Edits to a nanobody directed at a stress-response A/B barrel protein

The starting design is a 121-residue nanobody (VHH) that lays its three CDRs and part of its framework against a stress-response A/B barrel domain-containing protein from Pleosporomycetidae. The target chain may be just one domain of that protein. None of these nanobodies has been made or assayed, and all structures and binding effects are computed.

Target sequence: MASPVVRLTLFKIPDPQDIDYLVAKFSTIQTDAVKVPAKPYIFAASTSKLHEEPRNQGYTVVARIIFHSMADMEYYDKECPAHAAIKEAGKGKATEPPLIVSMDANPAEAKRMMAMLKETYGDDGEGGKV

Starting nanobody sequence: QVQLQESGGGLVQAGGSLRLSCAASGRTSIINYMGWFRQAPGKEREFVAAIIRSSGITNYADSVKGRFTISRDNAKNTVYLQMNSLKPEDTAVYYCAAAEYLGGGYLKEYWGQGTQVTVSS

Backbone model:
Amino acid sequence: MASPVVRLTLFKIPDPQDIDYLVAKFSTIQTDAVKVPAKPYIFAASTSKLHEEPRNQGYTVVARIIFHSMADMEYYDKECPAHAAIKEAGKGKATEPPLIVSMDANPAEAKRMMAMLKETYGDDGEGGKV
Amino acid sequence: QVQLQESGGGLVQAGGSLRLSCAASGRTSIINYMGWFRQAPGKEREFVAAIIRSSGITNYADSVKGRFTISRDNAKNTVYLQMNSLKPEDTAVYYCAAAEYLGGGYLKEYWGQGTQVTVSS
Repeated sequence: MASPVVRLTLFKIPDPQDIDYLVAKFSTIQTDAVKVPAKPYIFAASTSKLHEEPRNQGYTVVARIIFHSMADMEYYDKECPAHAAIKEAGKGKATEPPLIVSMDANPAEAKRMMAMLKETYGDDGEGGKV
Repeated sequence: QVQLQESGGGLVQAGGSLRLSCAASGRTSIINYMGWFRQAPGKEREFVAAIIRSSGITNYADSVKGRFTISRDNAKNTVYLQMNSLKPEDTAVYYCAAAEYLGGGYLKEYWGQGTQVTVSS
């Protein structure tokens, strides 16, 4: 069983319209992000506008993505056309490069992933085939 | 359920072109992905091209990049495969596929019956 990974990407986007645009572009990332032959690989994703906060250092948007593995996160970072399209859509809108951090999924997240696999395919664990 | 019907196959000389079509019917609102696979005699079915319904993002097998183009007409729930610079090794039965996203990175697949493409030397 590969170790699930959570990635946070934080953006310094000052214009509210650009914030809404980027949030909208991320909203379909779970279905848009695929590997050949069009196999989705993101377990869960959410992207949110950040509340005003004096200590937020100018960050205004966070994208949170859960991957099944580090290898999937590396694909997202280096090869995924859907991610490349989001990078292009955000070009020129942030005041500096995004902050990117990642971490192991916590036990509750890992448990939820296993429960979803079991619910979707039963005990055999095979996805995408019926 | 979802039904897929391919058309546009046939016989063509090497270097020629063909355009395949695949029309989806039934519960088409659940389809997130459409694409093409192919199977030559004695070989495994292999991926050719796919398109994502929502974004229009495409991906291709390395063997067809630059020669084949997948496109979609969302209003007609139809995808097309424009095949240019055809080679004898492109000879195969071409299958349309559609997929329903089940969440968590999981899919349910639907398949057409296939259309024969034959490329002669």

Residues are numbered sequentially along each chain, not by an antibody scheme. The nanobody's framework residues Phe37 and Phe47 rest on Pro37 in a target loop, while Phe47 and CDR2 Asn59 meet the neighbouring Val36. CDR1 Tyr33 lies against the target's Thr31, Val34 and Pro40 and hydrogen-bonds to the Thr31 backbone. In CDR2, Ile52 touches the target's Asp32 and Val34, and Ser54 hydrogen-bonds to Asp32.

In CDR3, Tyr101 hydrogen-bonds to the target's Gln30 and leans on Thr31 and Pro40. The backbones of Gly104 and Gly105 bond to the target's His68 and Ile42, respectively. Tyr106 sits against Leu117, Thr120 and Tyr121 on a target helix. Leu107 touches the target's Pro40 and makes backbone hydrogen bonds to Tyr121 and Gly128.

Each candidate is built from, and compared with, the best design up to that point, called the parent. All edits are in the nanobody.

(1) Y106F, in CDR3, is predicted to boost binding. The ring keeps its contacts with the target's Leu117, Thr120 and Tyr121 and now also reaches His68 and Met116. Elsewhere, the nanobody's Tyr33 gains the target's Ala38, and Gly104 forms a backbone-to-backbone hydrogen bond with the target's Phe43. The edit removes only a hydroxyl, which is costly to bury without a partner, so a plain ring probably settles more easily on this largely nonpolar surface. This candidate becomes the parent.

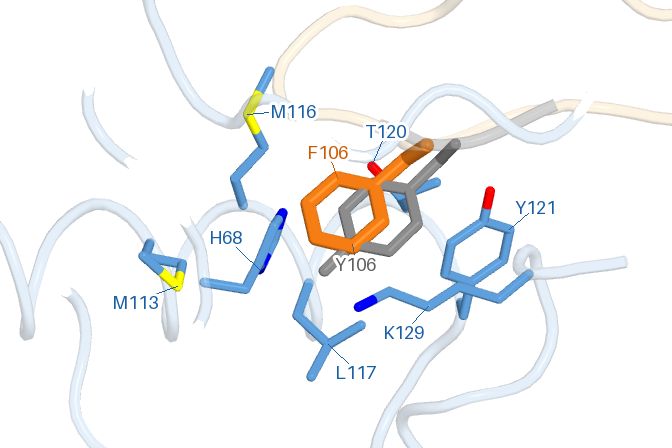
Y106F, with the old side chain in gray, the new one in orange and target residues, including His68, Met116, Leu117, Thr120 and Tyr121, in blue. The close-ups each come from a single predicted structure, whose polar contacts are dashed; a bond that most other predictions lack is treated as absent in the text.

(2) With S54G and S55G in CDR2 and G103N and G104R in CDR3, computed binding goes down sharply. The candidate has no reliable placement on the target. In the parent, both serines only graze the target's Asp32 and Gly103 only brushes Met116, but the Gly104 backbone bonds to Phe43 and His68. A long arginine may not fit where the main chain runs so close to the target, although any of the four edits could contribute. The parent is retained.

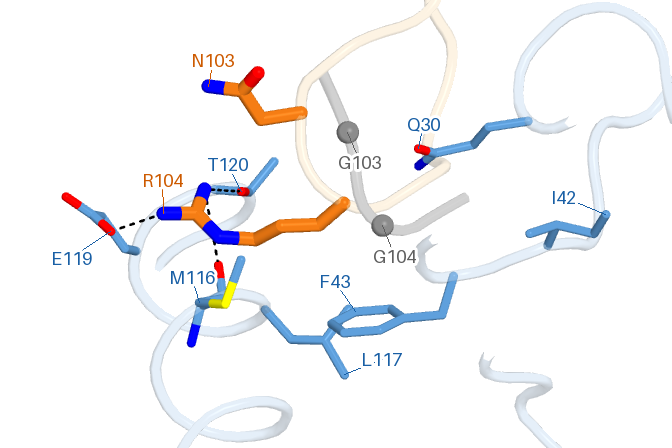
G104R and G103N, shown with target residues including Ile42, Phe43, Met116 and Leu117.

(3) The predicted effect of T58A in CDR2, together with A99Y, L102V and L107G in CDR3, is positive. Tyr99 reaches the target's Lys39, which alanine did not, and an aromatic face is a good partner for the aliphatic stem of a lysine. Val102 rests on the target's Thr120, whereas leucine only skimmed Met116 and Thr120. Gly107 gives up leucine's contacts with the target's Pro40 and Val130 but keeps the backbone hydrogen bond to Tyr121. Position 58 makes no lasting contact before or after.

The nanobody's Tyr33 also shifts, leaving the target's Thr31 and Val34 for Pro37 and Lys39, and its Ala50 picks up Pro37. The hold on this target loop appears to tighten, but the gain cannot be assigned to one edit. All four pass into the new parent.

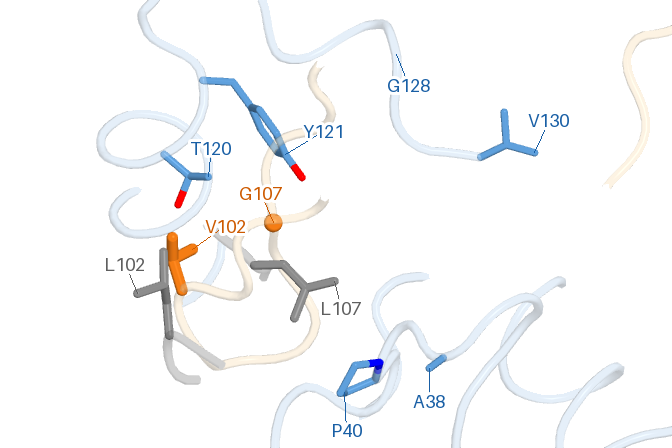
L107G and L102V, shown with the target's Pro40, Thr120, Tyr121 and Val130.

(4) Combining Y99W, G103A and G104D in CDR3 is expected to hurt binding badly. The model can no longer position the nanobody with confidence. Tryptophan enlarges the ring that lies on the target's Lys39, and alanine adds a methyl near Met116. Aspartate places a charge where the Gly104 backbone bonds to the target's His68. Crowding or burial of that charge could be responsible, but the effects are not separable. Candidate 3 remains the parent.

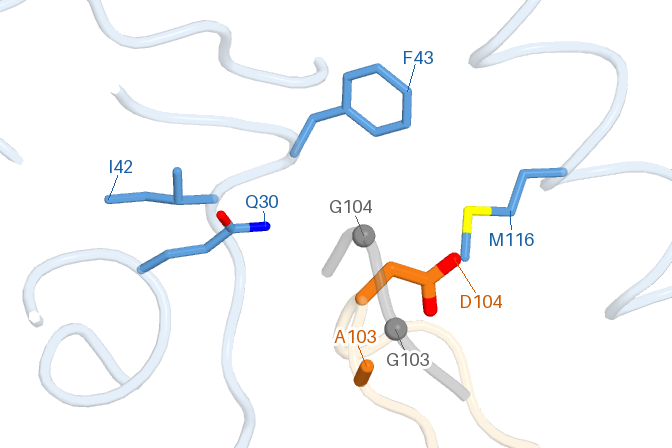
G104D and G103A, laid onto the parent's pose, with the target's Gln30, Ile42, Phe43 and Met116.

(5) Y33S in CDR1, with V102P, G105S and F106L in CDR3, is predicted to diminish binding greatly. No dependable complex emerges. Two aromatic rings are removed at once: Tyr33 covers the target's Pro37, Ala38 and Lys39, and Phe106 in this parent touches Phe43, His68, Met113, Met116, Leu117, Thr120 and Tyr121. Serine and leucine probably cannot fill the same spaces. Proline also constrains the backbone beside the target's Thr120, and Ser105 adds a side chain close to the stretch from Pro40 to Ile42. The edits are dropped.

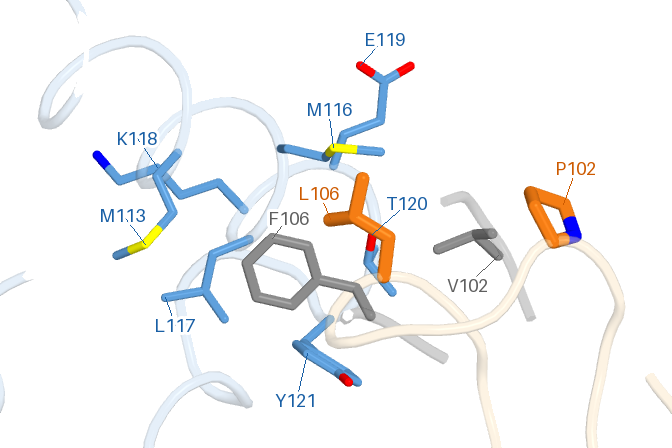
F106L and V102P, superimposed on the parent's pose, with target residues including Met113, Met116, Leu117, Thr120 and Tyr121.

(6) Computed binding goes down steeply with the single CDR3 edit V102L. Valine lies against the target's Thr120, and with leucine the whole pose becomes uncertain. A short, β-branched side chain may suit the space or steady the loop better. However, the starting design and candidate 1 both carry Leu102 and have defined interfaces, so the preference seems to depend on the other edits of candidate 3. Val102 stays.

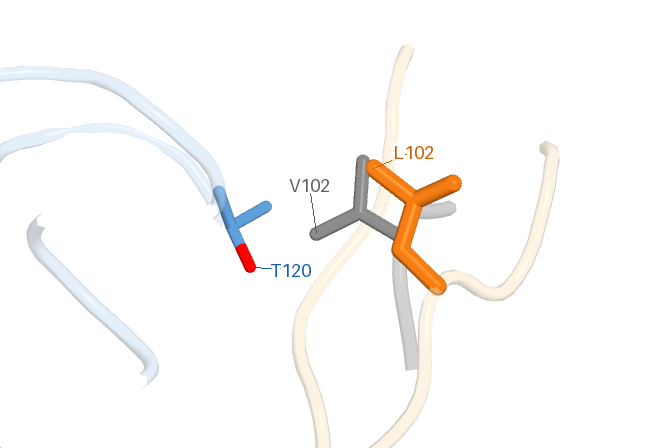
V102L, shown with the target's Thr120.

(7) For Y99G, Y101H and G104M, all in CDR3, the predicted effect is strongly negative. The binding mode is left unresolved. Glycine removes the ring from the target's Lys39, histidine offers Pro40 a smaller and more polar ring, and methionine adds bulk at the backbone contact with His68. Weaker cover of the target loop and crowding at position 104 are both plausible causes. The parent is unchanged.

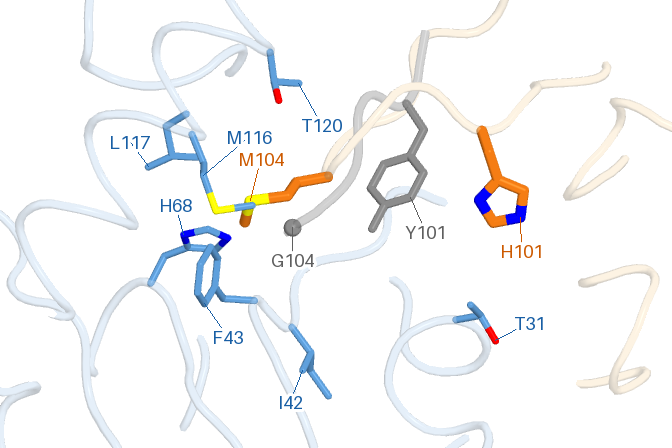
G104M and Y101H, shown with target residues including Thr31, Ile42, Phe43 and His68.

(8) The CDR3 edits Y101F, G103P and G104A are predicted to diminish binding severely. No trustworthy pose is found. Phenylalanine keeps a ring that could still meet the target's Pro40, which casts more suspicion on the loss of the two glycines near Met116 and His68. Glycine permits backbone angles that are unfavourable for alanine and closed to proline, and this turn may need them. That remains an inference, since none of the edits is made alone. They are not carried forward.

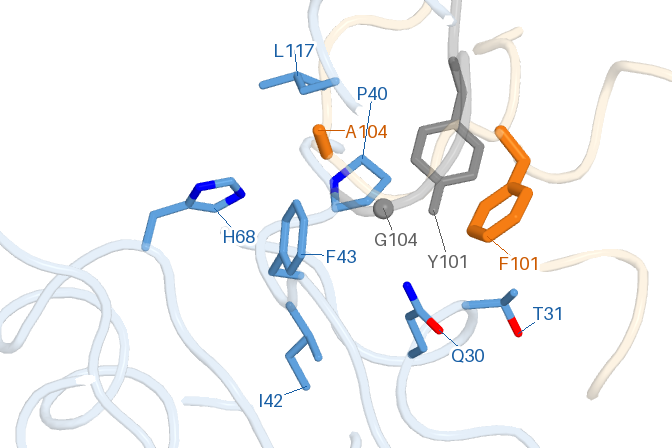
G104A and Y101F, shown with target residues including Gln30, Pro40, Phe43 and His68.

(9) N32S, in CDR1, is expected to hurt binding. Asn32 makes a glancing contact with the target's Ala38, and the shorter serine has no persistent partner. The nanobody's Tyr99 meanwhile gains a contact with the target's Val130. These small shifts do not clearly explain the decline. Candidate 3 continues as the parent.

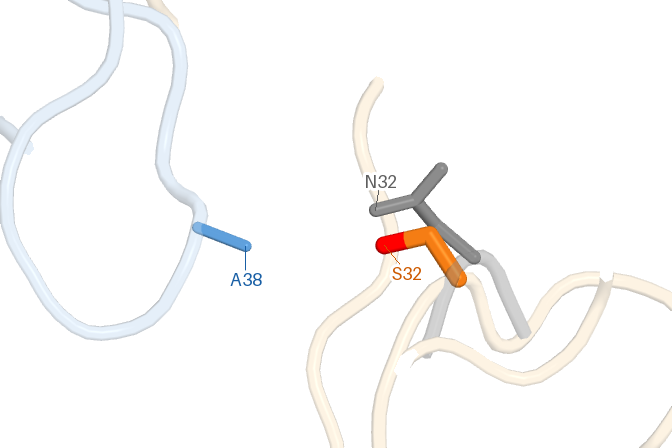
N32S, shown with the target's Ala38.

(10) When CDR3 receives Y99F, Y101Q, G104L and G105S, computed binding goes down by a wide margin. The nanobody's position on the target becomes doubtful. Phe99 could in principle still lie along the target's Lys39, but glutamine takes away the ring that meets Pro40. Leucine and serine add side chains where the parent's backbone passes close to the target's Ile42 and His68, and may push the loop away. The candidate is set aside.

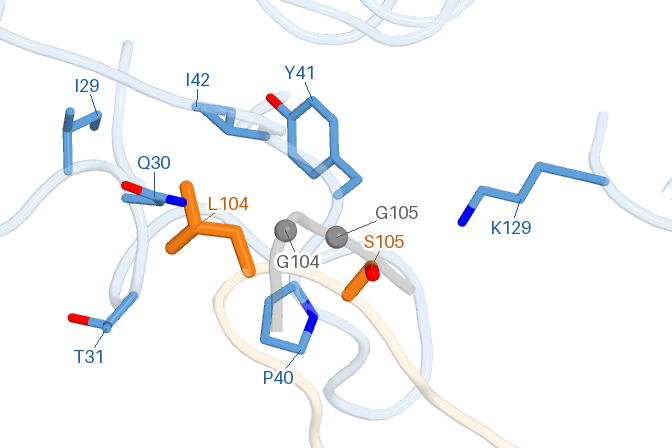
G104L and G105S, placed on the parent's pose, with target residues including Gln30, Pro40, Tyr41 and Ile42.

(11) Y33F in CDR1, with G103H, G104P and F106W in CDR3, has a large negative predicted effect. The complex cannot be modelled with any assurance. Phe33 retains a ring for the target's Pro37 to Lys39, but the CDR3 edits are more drastic. Histidine adds bulk near the target's Met116, proline restricts the backbone that bonds to His68, and tryptophan may be too large for the site that Phe106 fills. Their individual costs are unknown, and the parent is kept.

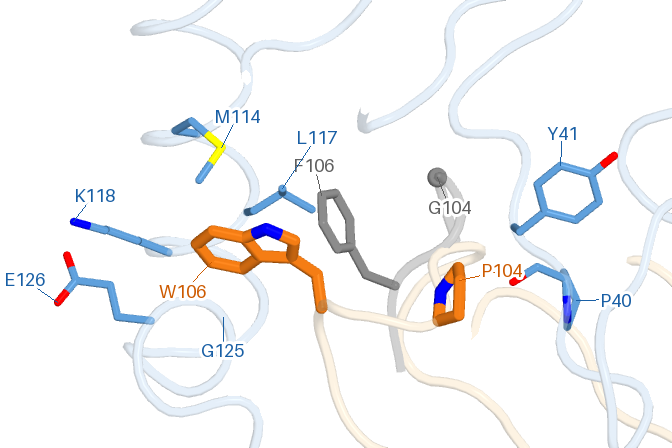
F106W and G104P, shown with target residues including Pro40, Tyr41, Met114 and Leu117.

(12) A50V in CDR2, with Y99I and G107A in CDR3, is expected to hurt binding considerably. Val50 still touches the target's Pro37, and Ala107 preserves the backbone hydrogen bond to Tyr121. Ile99, however, fails to hold Lys39, and the nanobody's Tyr33 loses both Pro37 and Lys39. The losses cluster on one target loop, suggesting that the two tyrosines support each other there, although the larger Val50 or Ala107 could also displace the nanobody. None of the edits is adopted.

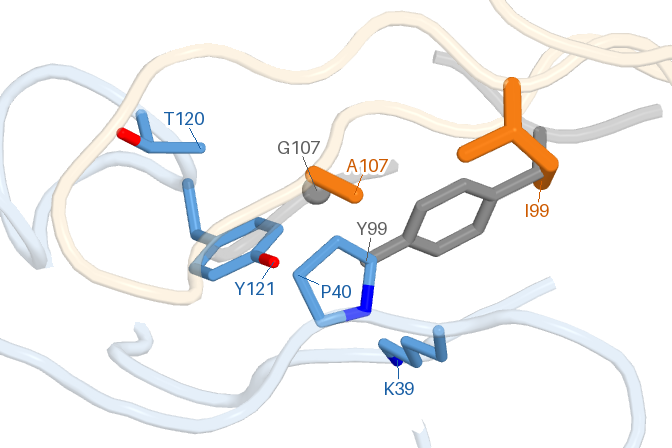
G107A and Y99I, shown with the target's Lys39, Pro40, Thr120 and Tyr121.

(13) Together, E100R, Y101P and K108Y in CDR3 are predicted to diminish binding substantially. No convincing arrangement of the two chains results. Glu100 has no stable target partner, so its charge reversal may act indirectly. Proline removes the ring from the target's Pro40 and stiffens the loop, while tyrosine replaces the flexible lysine that lies against Thr120. A change in the shape of CDR3 is one possible explanation. The parent stands.

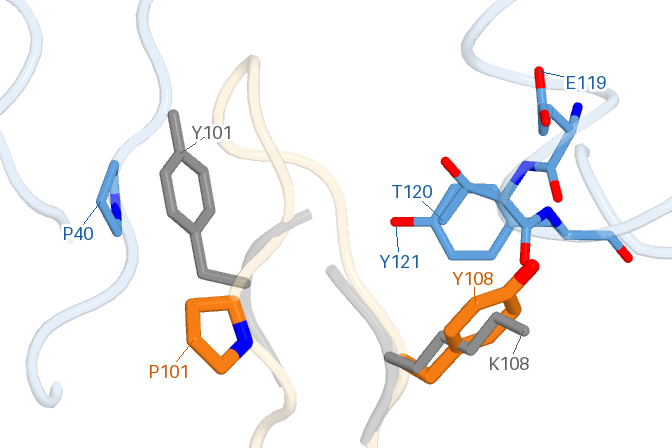
Y101P and K108Y, overlaid on the parent's pose, with the target's Pro40, Glu119, Thr120 and Tyr121.

(14) With S29D and N32S in CDR1 and S54R in CDR2, computed binding goes up. None of the new side chains makes a lasting contact with the target. The light touch of Asn32 on the target's Ala38 disappears, as does the contact between the nanobody's Ala50 and the target's Pro37, so the contacts do not account for the gain. Because N32S alone is unfavourable in candidate 9, the benefit presumably comes from one or both new charges or from the combination. All three edits enter the new parent.

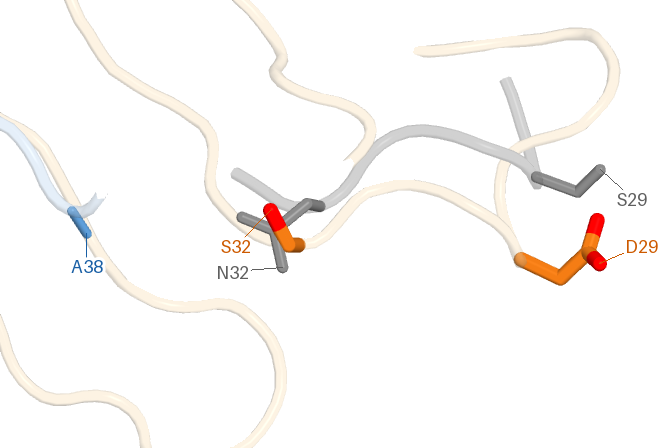
N32S and S29D, shown with the target's Ala38.

(15) G107P, in CDR3, is expected to hurt binding greatly. The pose is no longer well defined. In the parent, the Gly107 backbone hydrogen-bonds to the target's Tyr121, as it also does with leucine or alanine at this position. Proline has no amide hydrogen and restricts the main chain, so it probably disrupts that bond or misplaces the adjacent Phe106. Gly107 is retained.

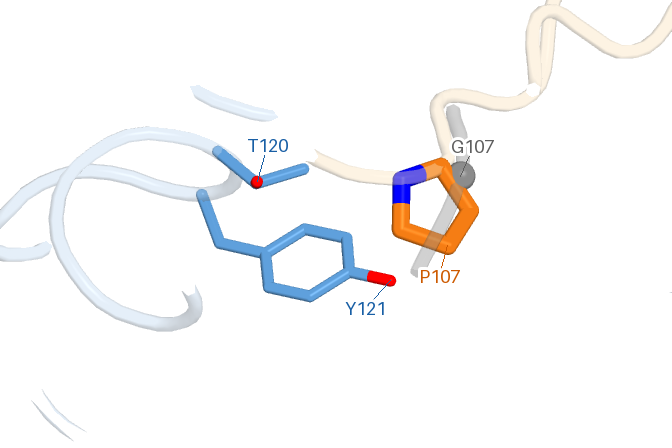
G107P, laid onto the parent's pose, with the target's Thr120 and Tyr121.

Candidate 14 is the best design overall. It carries S29D, N32S, S54R, T58A, A99Y, L102V, Y106F and L107G, its interface is modelled with confidence, and its predicted binding is far better than that of the starting design.

Final nanobody sequence: QVQLQESGGGLVQAGGSLRLSCAASGRTDIISYMGWFRQAPGKEREFVAAIIRRSGIANYADSVKGRFTISRDNAKNTVYLQMNSLKPEDTAVYYCAAYEYVGGGFGKEYWGQGTQVTVSS

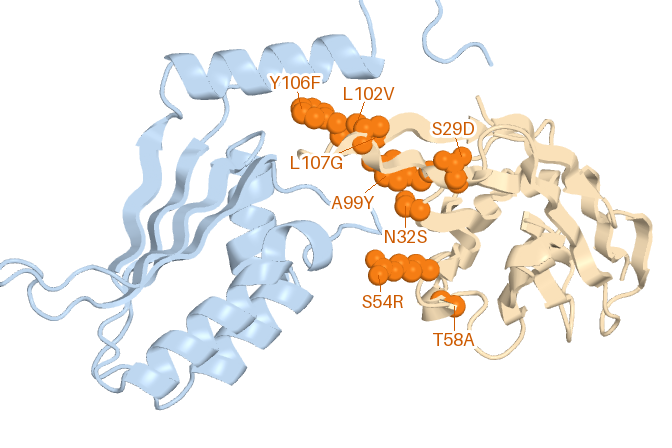
The whole final complex, with the target in pale blue, the nanobody in pale orange and the side chains that differ from the start as orange spheres.

The predictions favor a binder that holds two parts of this target. The first is the loop from Val36 to Pro40, which suits aromatic side chains. The nanobody's Phe37 and Phe47 lie on the target's Pro37, Tyr33 spans Pro37 to Lys39, Tyr99 meets Lys39 and Tyr101 meets Pro40. Around these rings, Ile52 touches the target's Ala38, Asn59 hydrogen-bonds to the Pro37 backbone and Glu109 forms a salt bridge with Lys39.

The second is the largely nonpolar site formed by the target's Phe43, His68 and the helix face from Met113 to Tyr121. Here the predictions favor phenylalanine over tyrosine at nanobody position 106 and, in the later background, valine over leucine at 102, which joins Lys108 against the target's Thr120. The nanobody's Gly104, Gly105 and Gly107 supply backbone hydrogen bonds to the target's His68, Ile42 and Tyr121, respectively.

The predictions argue against proline at 107 and against side chains at 103 to 105. Every candidate that replaces one of those three glycines fares much worse, though always alongside other edits, and the same caveat applies to removing the rings at 33, 99, 101 and 106. Asp29, Ser32 and Arg54 are favored only as a set, for reasons the contacts do not reveal.